The target was the mRNA interferase YafQ from Bacteroidota.

Target sequence: MFEVVFTGTFKKDYKRCIKHRLGISALDELIKQLEKTGTVPRTNKPHLLSGNLSGYWECHVKPDWLLIWLKDETNKVITLVGTGTHFDLFR

Starting nanobody sequence: EVQLVESGGGLVQPGGSLTLSCAASGFTISNAIMAWYRQAPGKKRELVAYIDDDGDTDYMKSVKGRFTISRDNAKNSVYLQMNSLRAEDTAVYYCAAFFLRTFTHYWGQGTLVTVSS

Predicted structure:
């Protein structure tokens, strides 16, 4: 099991999602799986980011909806850092 | 047992006012983002307003300046003050709670608001 924590930026992104998107349950379910296993299903296409974002994980909540986290395997901590569209996260 | 129960819906004339209430039981709203959604017939459910655990609020454009969301954590309740009601505000209004610490959310059953002459 992992401890799940979040940044202030993630909280702002989450509120944007409840304002603009239906189906917040898909995001909540993936985060619960991260808490339980430290992973998400392969169908959500999890992968490590590279370059300046090296060490960050990304997956697709839905095709146009991303989730980004840091995983500390040693301390069993996942830090949620962002969620939303590619435009919202990387503009 | 976790419940959100809305009340205060009804029939009102254009330009009138209503206060919706949402009482939570089986959990404490103190750490939740509380929200009102509405769904008109044939339309998708849409966010009306939210208020987070720090008191930060936001509103959909068409209700800004007319509607006010508030929370009373001591009464475990959230409210929507609706002023200057218009026909387009006719909908079933739903209370929702979102918990970031547990990534859990709850929905109420809804209360009908009809704005008609």
């Amino acid at each position: 099991m992992f401890e799940v924590v979040f940044t202030g930026t993630f909280k702002k992104d989450y509120k944007r999602c409840i304002k603009h998107r239906l189906g917040i349950s898909a995001l909540d379910e993936l985060i619960k799986q991260l808490e339980k296993t430290g992973t998400v299903p392969r169908t959500n296409k999890p992968h490590l980011l590279s370059g300046n974002l090296s060490g960050y994980w990304e997956c697709h909540v839905k095709p146009d909806w991303l989730l980004i986290w840091l995983k500390d395997e040693t301390n069993k901590v996942i830090t949620l850092v962002g969620t939303g569209t590619h435009f919202d996260l990387f503009r | 047992e976790v419940q959100l129960v809305e009340s205060g819906g009804g029939l009102v004339q254009p330009g009138g006012s209503l206060t919706l209430s949402c009482a939570a039981s089986g959990f404490t709203i103190s750490n939740a983002i509380m929200a009102w959604y509405r769904q008109a017939p044939g339309k998708k459910r849409e966010l009306v307003a939210y208020i987070d655990d720090d008191g930060d609020t936001d509103y959909m454009k068409s209700v800004k300046g007319r509607f006010t969301i508030s929370r009373d954590n001591a009464k475990n309740s959230v409210y929507l003050q609706m002023n200057s009601l218009r026909a387009e505000d006719t909908a079933v209004y739903y209370c929702a709670a979102f918990f970031l610490r547990t990534f859990t959310h709850y929905w109420g059953q809804g209360t009908l608001v009809t704005v008609s002459s």

All structures and binding changes were computed from modelled interfaces rather than measured.

The first mutant was D52W/H105N, with the nanobody numbered sequentially along its chain. In CDR2, D52 formed salt bridges with target K11 and K15; in CDR3, H105 lay against target I24 and S25 and hydrogen-bonded to D28. Swapped into the starting design, which served as the reference, the pair impaired predicted binding. No reliable bound structure emerged. Lost charge pairing was a plausible cause, although the two substitutions could not be separated.

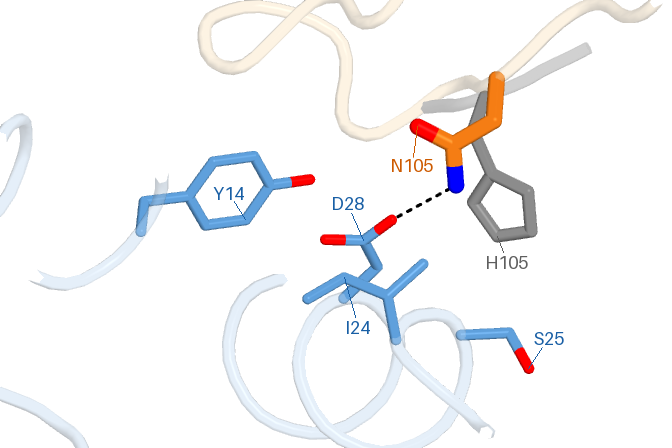
H105N near target Y14, I24, S25 and D28, with the old side chain gray, the new one orange and target residues blue. The close-ups each come from a single predicted structure, whose polar contacts are dashed; the text counts only contacts that most of the models share.

D52G/H105A cut back the same two side chains, which had engaged the target's lysine pair and its D28 region. This mutant was expected to lower affinity, and it too lacked a dependable placement. Bulky and minimal replacements had thus fared alike, suggesting that a missing interaction mattered more than crowding.

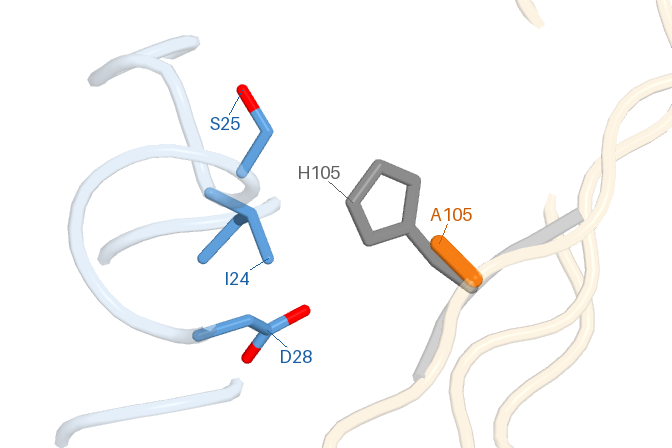
H105A beside target I24, S25 and D28.

R101T replaced a CDR3 arginine that had no persistent contact with the target. With this substitution, computed binding went up, and the mutant became the reference. Threonine made no lasting contact either. Removing a positive charge may have eased the approach to a lysine-rich surface, but no direct interaction explained the gain.

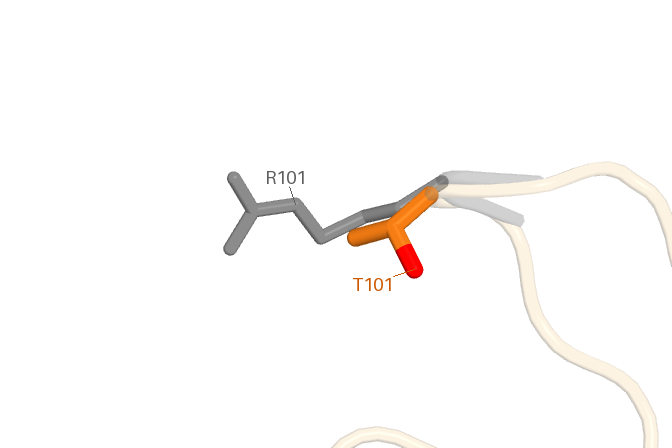
R101T, with no target residue near enough to draw.

In D58Y/F98Q, the original aspartate paired with target K19, and the phenylalanine rested on target I18 and I24. Introduced into the reference, these substitutions severely impaired predicted binding. The model could not settle on a complex. Giving up both a salt bridge and a hydrophobic contact probably cost too much, though their shares were unknown.

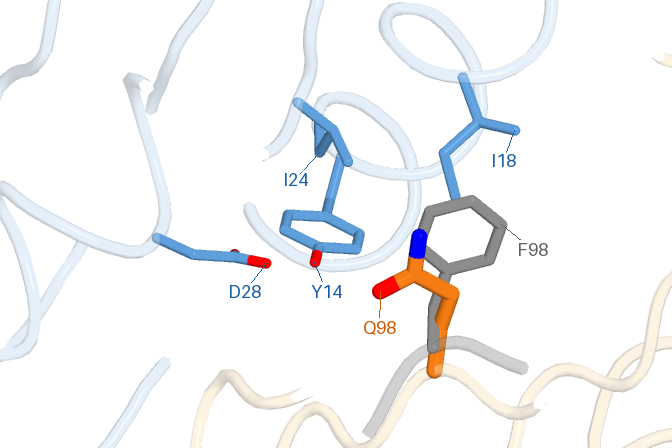
F98Q among target Y14, I18, I24 and D28.

F98H/H105A changed the ring covering target I18 and I24, together with the histidine that hydrogen-bonded to target S25 and D28. The pair was expected to raise affinity and was carried forward. H98 retained only the I18 contact, A105 had no regular partner, and binder Y37 lost its hydrogen bond to the target I18 backbone. These losses did not explain the improvement. They did show that H105 was dispensable in this setting, which pointed to the removal of D52 as the likelier liability in the first two mutants.

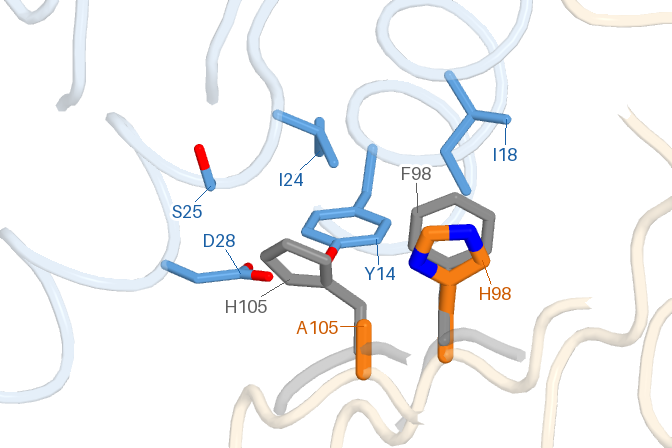
F98H/H105A with target Y14, I18, I24, S25 and D28.

F103I/T104R altered adjacent CDR3 residues. F103 nestled among target F10, Y14, D28, I31 and L80, with a backbone hydrogen bond to K32, which binder T104 only grazed. When both were replaced, modelled binding fell sharply, and no trustworthy pose remained. Isoleucine may have filled the largely hydrophobic pocket poorly, and arginine may have been repelled by target K32.

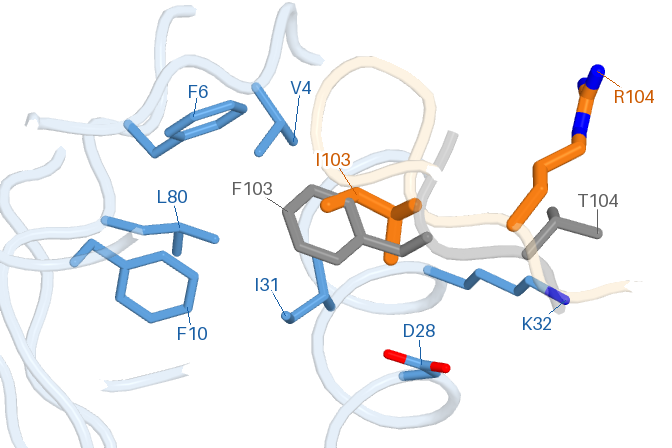
F103I/T104R with target V4, F6, F10, D28, I31, K32 and L80.

D52E/T104Q lengthened both the acid bridging target K11 and K15 and the residue at the edge of target K32. Placed in the reference, the pair greatly weakened predicted binding and left the binder's position uncertain. Because charge was conserved, the reach of the carboxylate may have mattered, although an effect of Q104 could not be excluded.

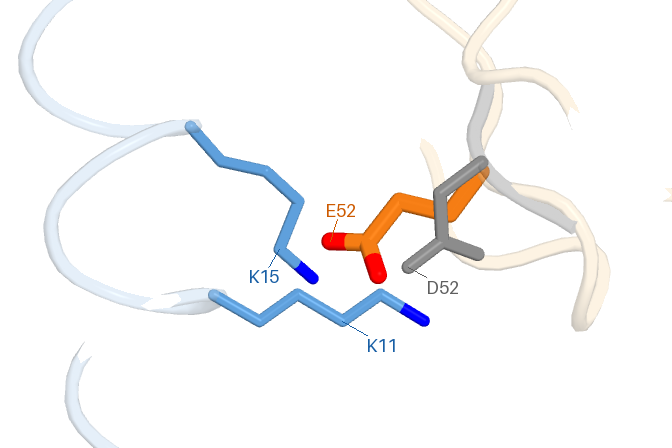
D52E laid onto the reference pose, beside target K11 and K15.

I33V/D54E/F99L involved all three binding loops. I33 contacted target Y14, K15 and I18, D54 paired with target K11, and F99 had no stable partner. The combination was expected to increase affinity and became the reference. V33 kept the K15 and I18 contacts, E54 merely brushed target K15, L99 remained unengaged, and D52 lost its bridge to target K11. Binder L47 moved from target K19 to R21, while Y50 gained contact with target I18 and a hydrogen bond to the K15 backbone. The binder seemed to have reseated itself, with no single substitution demonstrably responsible.

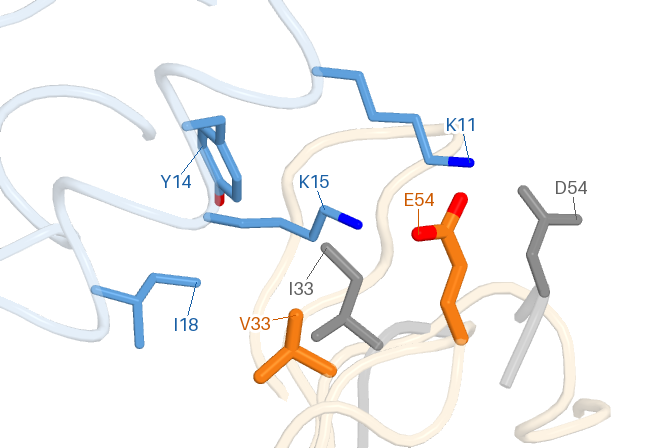
I33V/D54E near target K11, Y14, K15 and I18.

D53G/D56K replaced two CDR2 aspartates, the first paired with target K11 and K15 and the second with K19. With these changes, computed binding dropped steeply, and no well-defined complex was found. Removing one negative charge and reversing another probably spoiled the loop's electrostatic match to the lysines along the target helix.

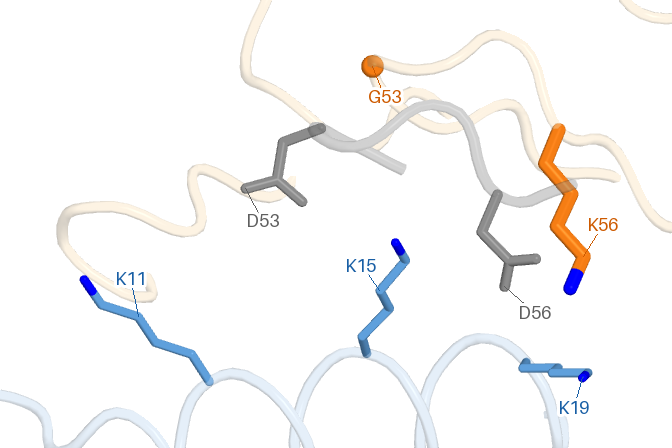
D53G/D56K facing target K11, K15 and K19.

V33I/D56E/H98F restored two starting residues and extended an acid. In the reference, V33 touched target K15 and I18, D56 bridged to target K19, and H98 touched target I18. Swapped in together, the substitutions strongly impaired predicted binding. I33 regained target Y14 and F98 regained target I24, while E56 switched to target K15 and Y50 lost its hydrogen bond to the target backbone. The recovered contacts may have come at the expense of a better overall seating.

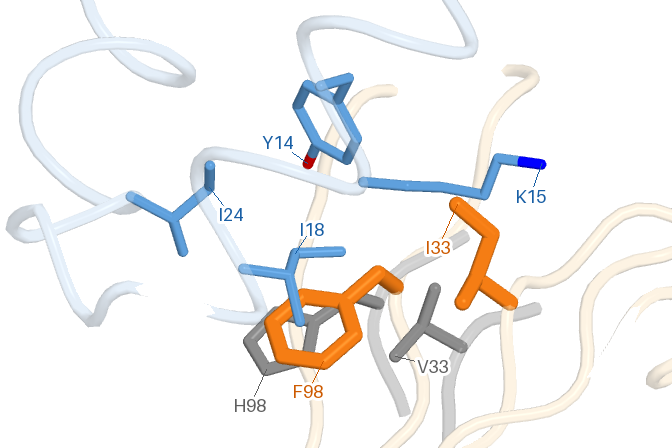
V33I/H98F with target Y14, K15, I18 and I24.

T28S removed a methyl group from a CDR1 residue with no sustained target contact. It was expected to leave affinity essentially intact and was not retained. Serine was equally unengaged, consistent with a position outside the interface.

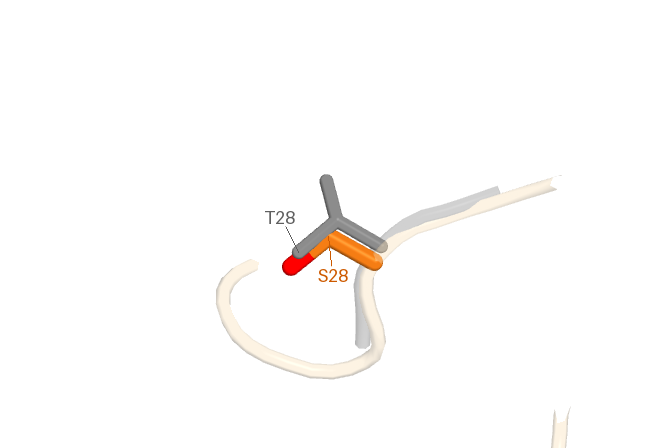
T28S, with no target residue within drawing distance.

Y50T/F103Y changed two aromatic residues. Y50 lay across target I18 and K19 and hydrogen-bonded to the K15 backbone, while F103 sat among target F6, F10, Y14, I31 and L80. When the pair was introduced, modelled binding went down. T50 scarcely reached I18 and K19, and Y103 lost contact with L80. Either looser packing at position 50 or a hydroxyl in the nonpolar pocket could have been responsible.

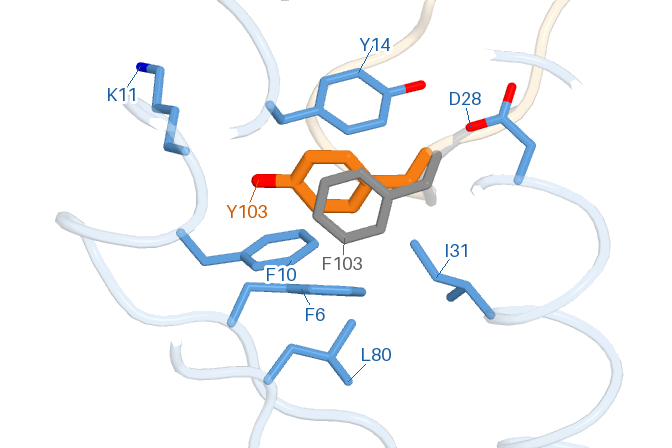
F103Y among target F6, F10, K11, Y14, D28, I31 and L80.

V33Q/Y50L/Y59L replaced two residues that between them covered target K15, I18 and K19, along with a tyrosine that skimmed target R21. Built into the reference, the trio reduced predicted binding. Q33 touched only K15, L50 kept I18 and K19 without the hydrogen bond, and L59 made no regular contact. Binder D56 also lost its bridge to K19. A polar residue at position 33 may have been a poor neighbour for target I18, though its effect was not isolated.

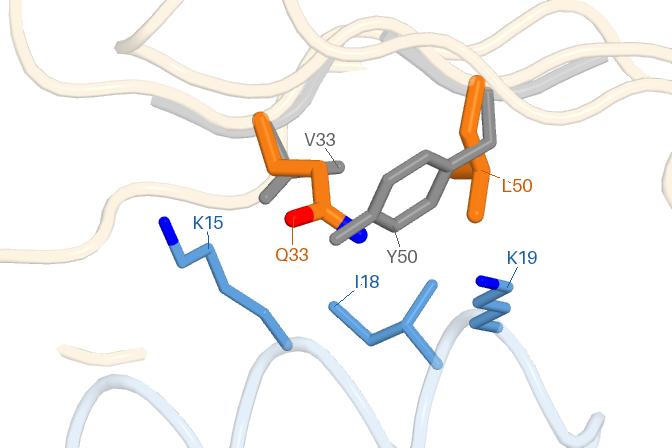
V33Q/Y50L beside target K15, I18 and K19.

Y50E/H98E/T104D introduced three acids. Y50 and H98 both contacted target I18, whereas T104 by then had no consistent partner. The mutant was expected to lower affinity greatly, and its bound arrangement could not be established. Negative charge apparently did not help everywhere on this basic surface, perhaps because carboxylates beside an isoleucine lose water without gaining a partner.

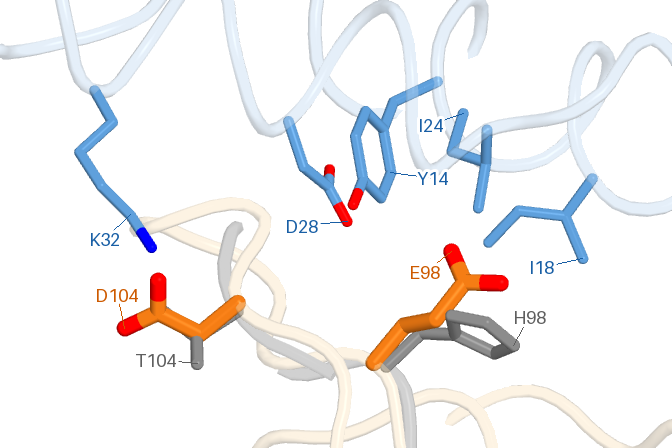
H98E/T104D laid onto the reference pose, with target Y14, I18, I24, D28 and K32.

Y50P/T57I replaced the tyrosine spanning target K15, I18 and K19 and a CDR2 threonine that made no lasting contact. With these substitutions, computed binding rose, and the mutant became the reference. P50 rested on I18, I57 stayed unengaged, and framework residue V48 gained a backbone hydrogen bond to target R21. The tyrosine's hydrogen bond was therefore not essential. Compact, nonpolar proline may have let the framework approach more closely, although I57 could have contributed indirectly.

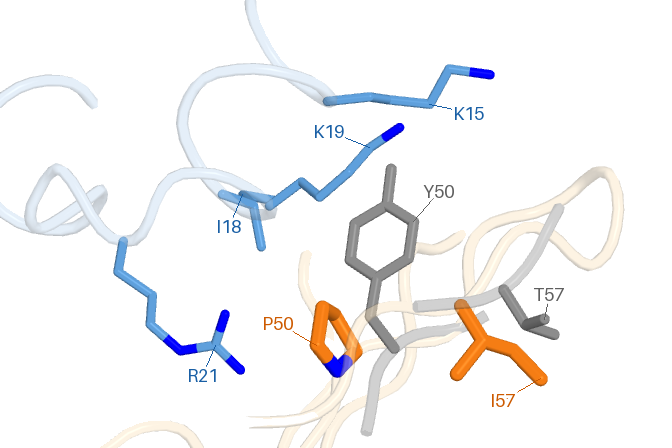
Y50P/T57I with target K15, I18, K19 and R21.

In E54Q/L100W, the original glutamate lightly touched target K15, and the leucine fitted against target K11, Y14 and K15. Swapped into the reference, the pair markedly impaired predicted binding. Q54 remained marginal, and W100 additionally reached target F6. Other contacts appeared at target I24 and K32, but binder L47 and P50 left target I18, and D52 switched from target K15 to K19. The large indole plausibly levered the binder out of its favoured position.

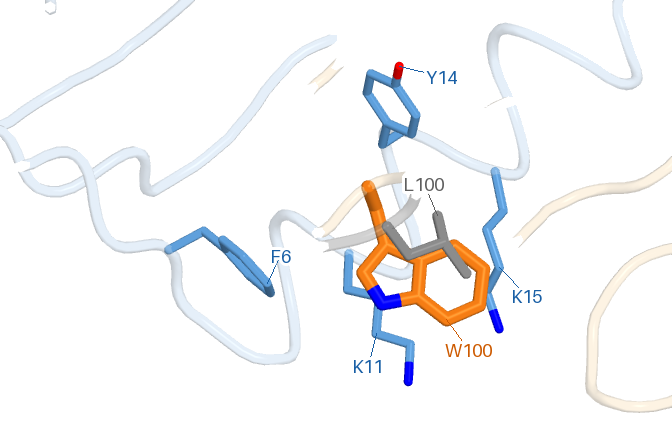
L100W among target F6, K11, Y14 and K15.

T101M lengthened a side chain that only just reached target F6. This substitution was expected to lower affinity. Methionine made the same glancing contact, and binder D52 gained a bridge to target K19, so the contacts did not account for the loss. A long side chain may simply have found nowhere to bury itself.

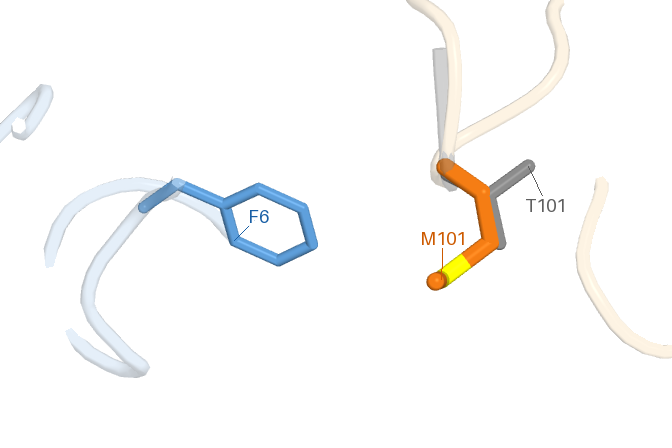
T101M next to target F6.

T101S shortened the same threonine at the rim of target F6. With serine there, modelled binding stayed about level, and threonine was kept. The faint contact persisted, suggesting that either small hydroxyl-bearing residue suited the position.

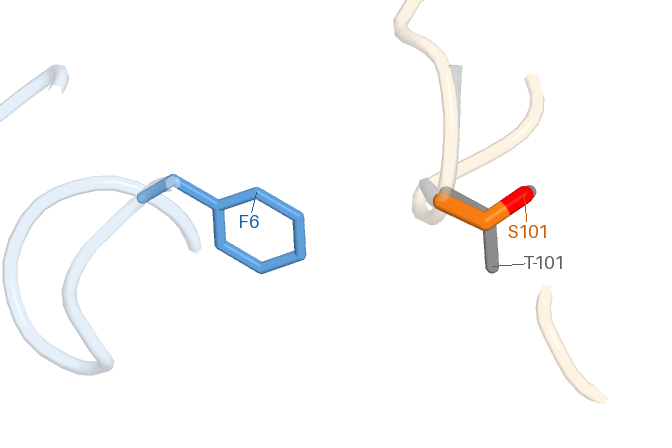
T101S next to target F6.

N31Q extended a CDR1 amide that had no regular target partner. Placed in the reference, it did not appreciably alter predicted binding and was not adopted. Glutamine likewise formed no persistent contact, which probably explained the indifference.

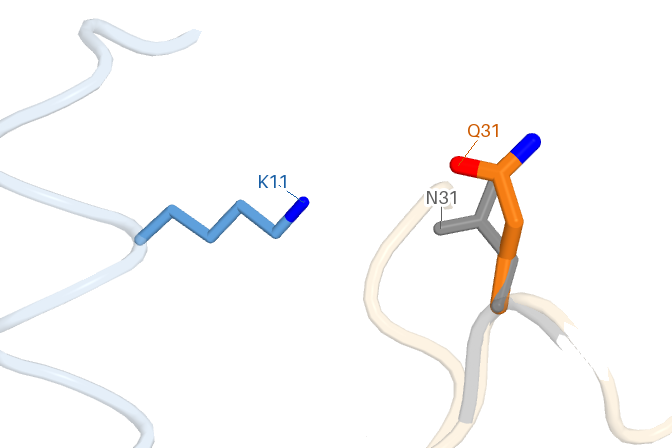
N31Q near target K11.

The best design overall was the reference established by Y50P/T57I. It carried I33V/Y50P/D54E/T57I/F98H/F99L/R101T/H105A, had a well-defined modelled interface, and was predicted to bind far better than the starting nanobody.

Final sequence: EVQLVESGGGLVQPGGSLTLSCAASGFTISNAVMAWYRQAPGKKRELVAPIDDEGDIDYMKSVKGRFTISRDNAKNSVYLQMNSLRAEDTAVYYCAAHLLTTFTAYWGQGTLVTVSS

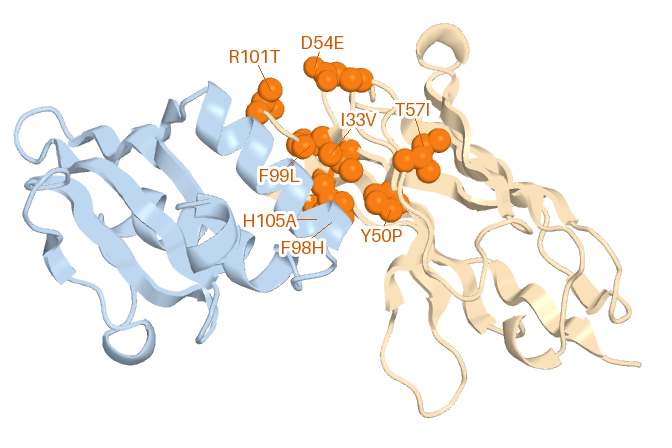
The whole final complex, with the target pale blue, the binder pale orange and side chains that differ from the start as orange spheres.

Taken together, the predictions favoured a binder that combined well-placed acids with closely fitted nonpolar groups. Aspartates at binder positions 52, 53, 56 and 58 met the target's basic stretch of K11, K15, K19 and R21. Phenylalanine at 103 occupied the pocket of target F6, F10, Y14, I31 and L80, while leucine at 100 lay against target K11, Y14 and K15. Around target I18, the preferred combination was compact V33 and P50 with L47 and H98, supported by backbone hydrogen bonds from binder residues 47 and 48 to target R21. Position 101 did best with threonine or serine, and conservative changes at 28 and 31 made little difference.

The predictions disfavoured mutants that removed, reversed or lengthened the bridging aspartates, put glutamine or acids against target I18, replaced F103, or enlarged positions 100 and 101. Most of these preferences were inferred from combined substitutions. Additional contacts did not by themselves improve predicted binding, which appeared to depend more on keeping the charged loop and the hydrophobic contacts seated together.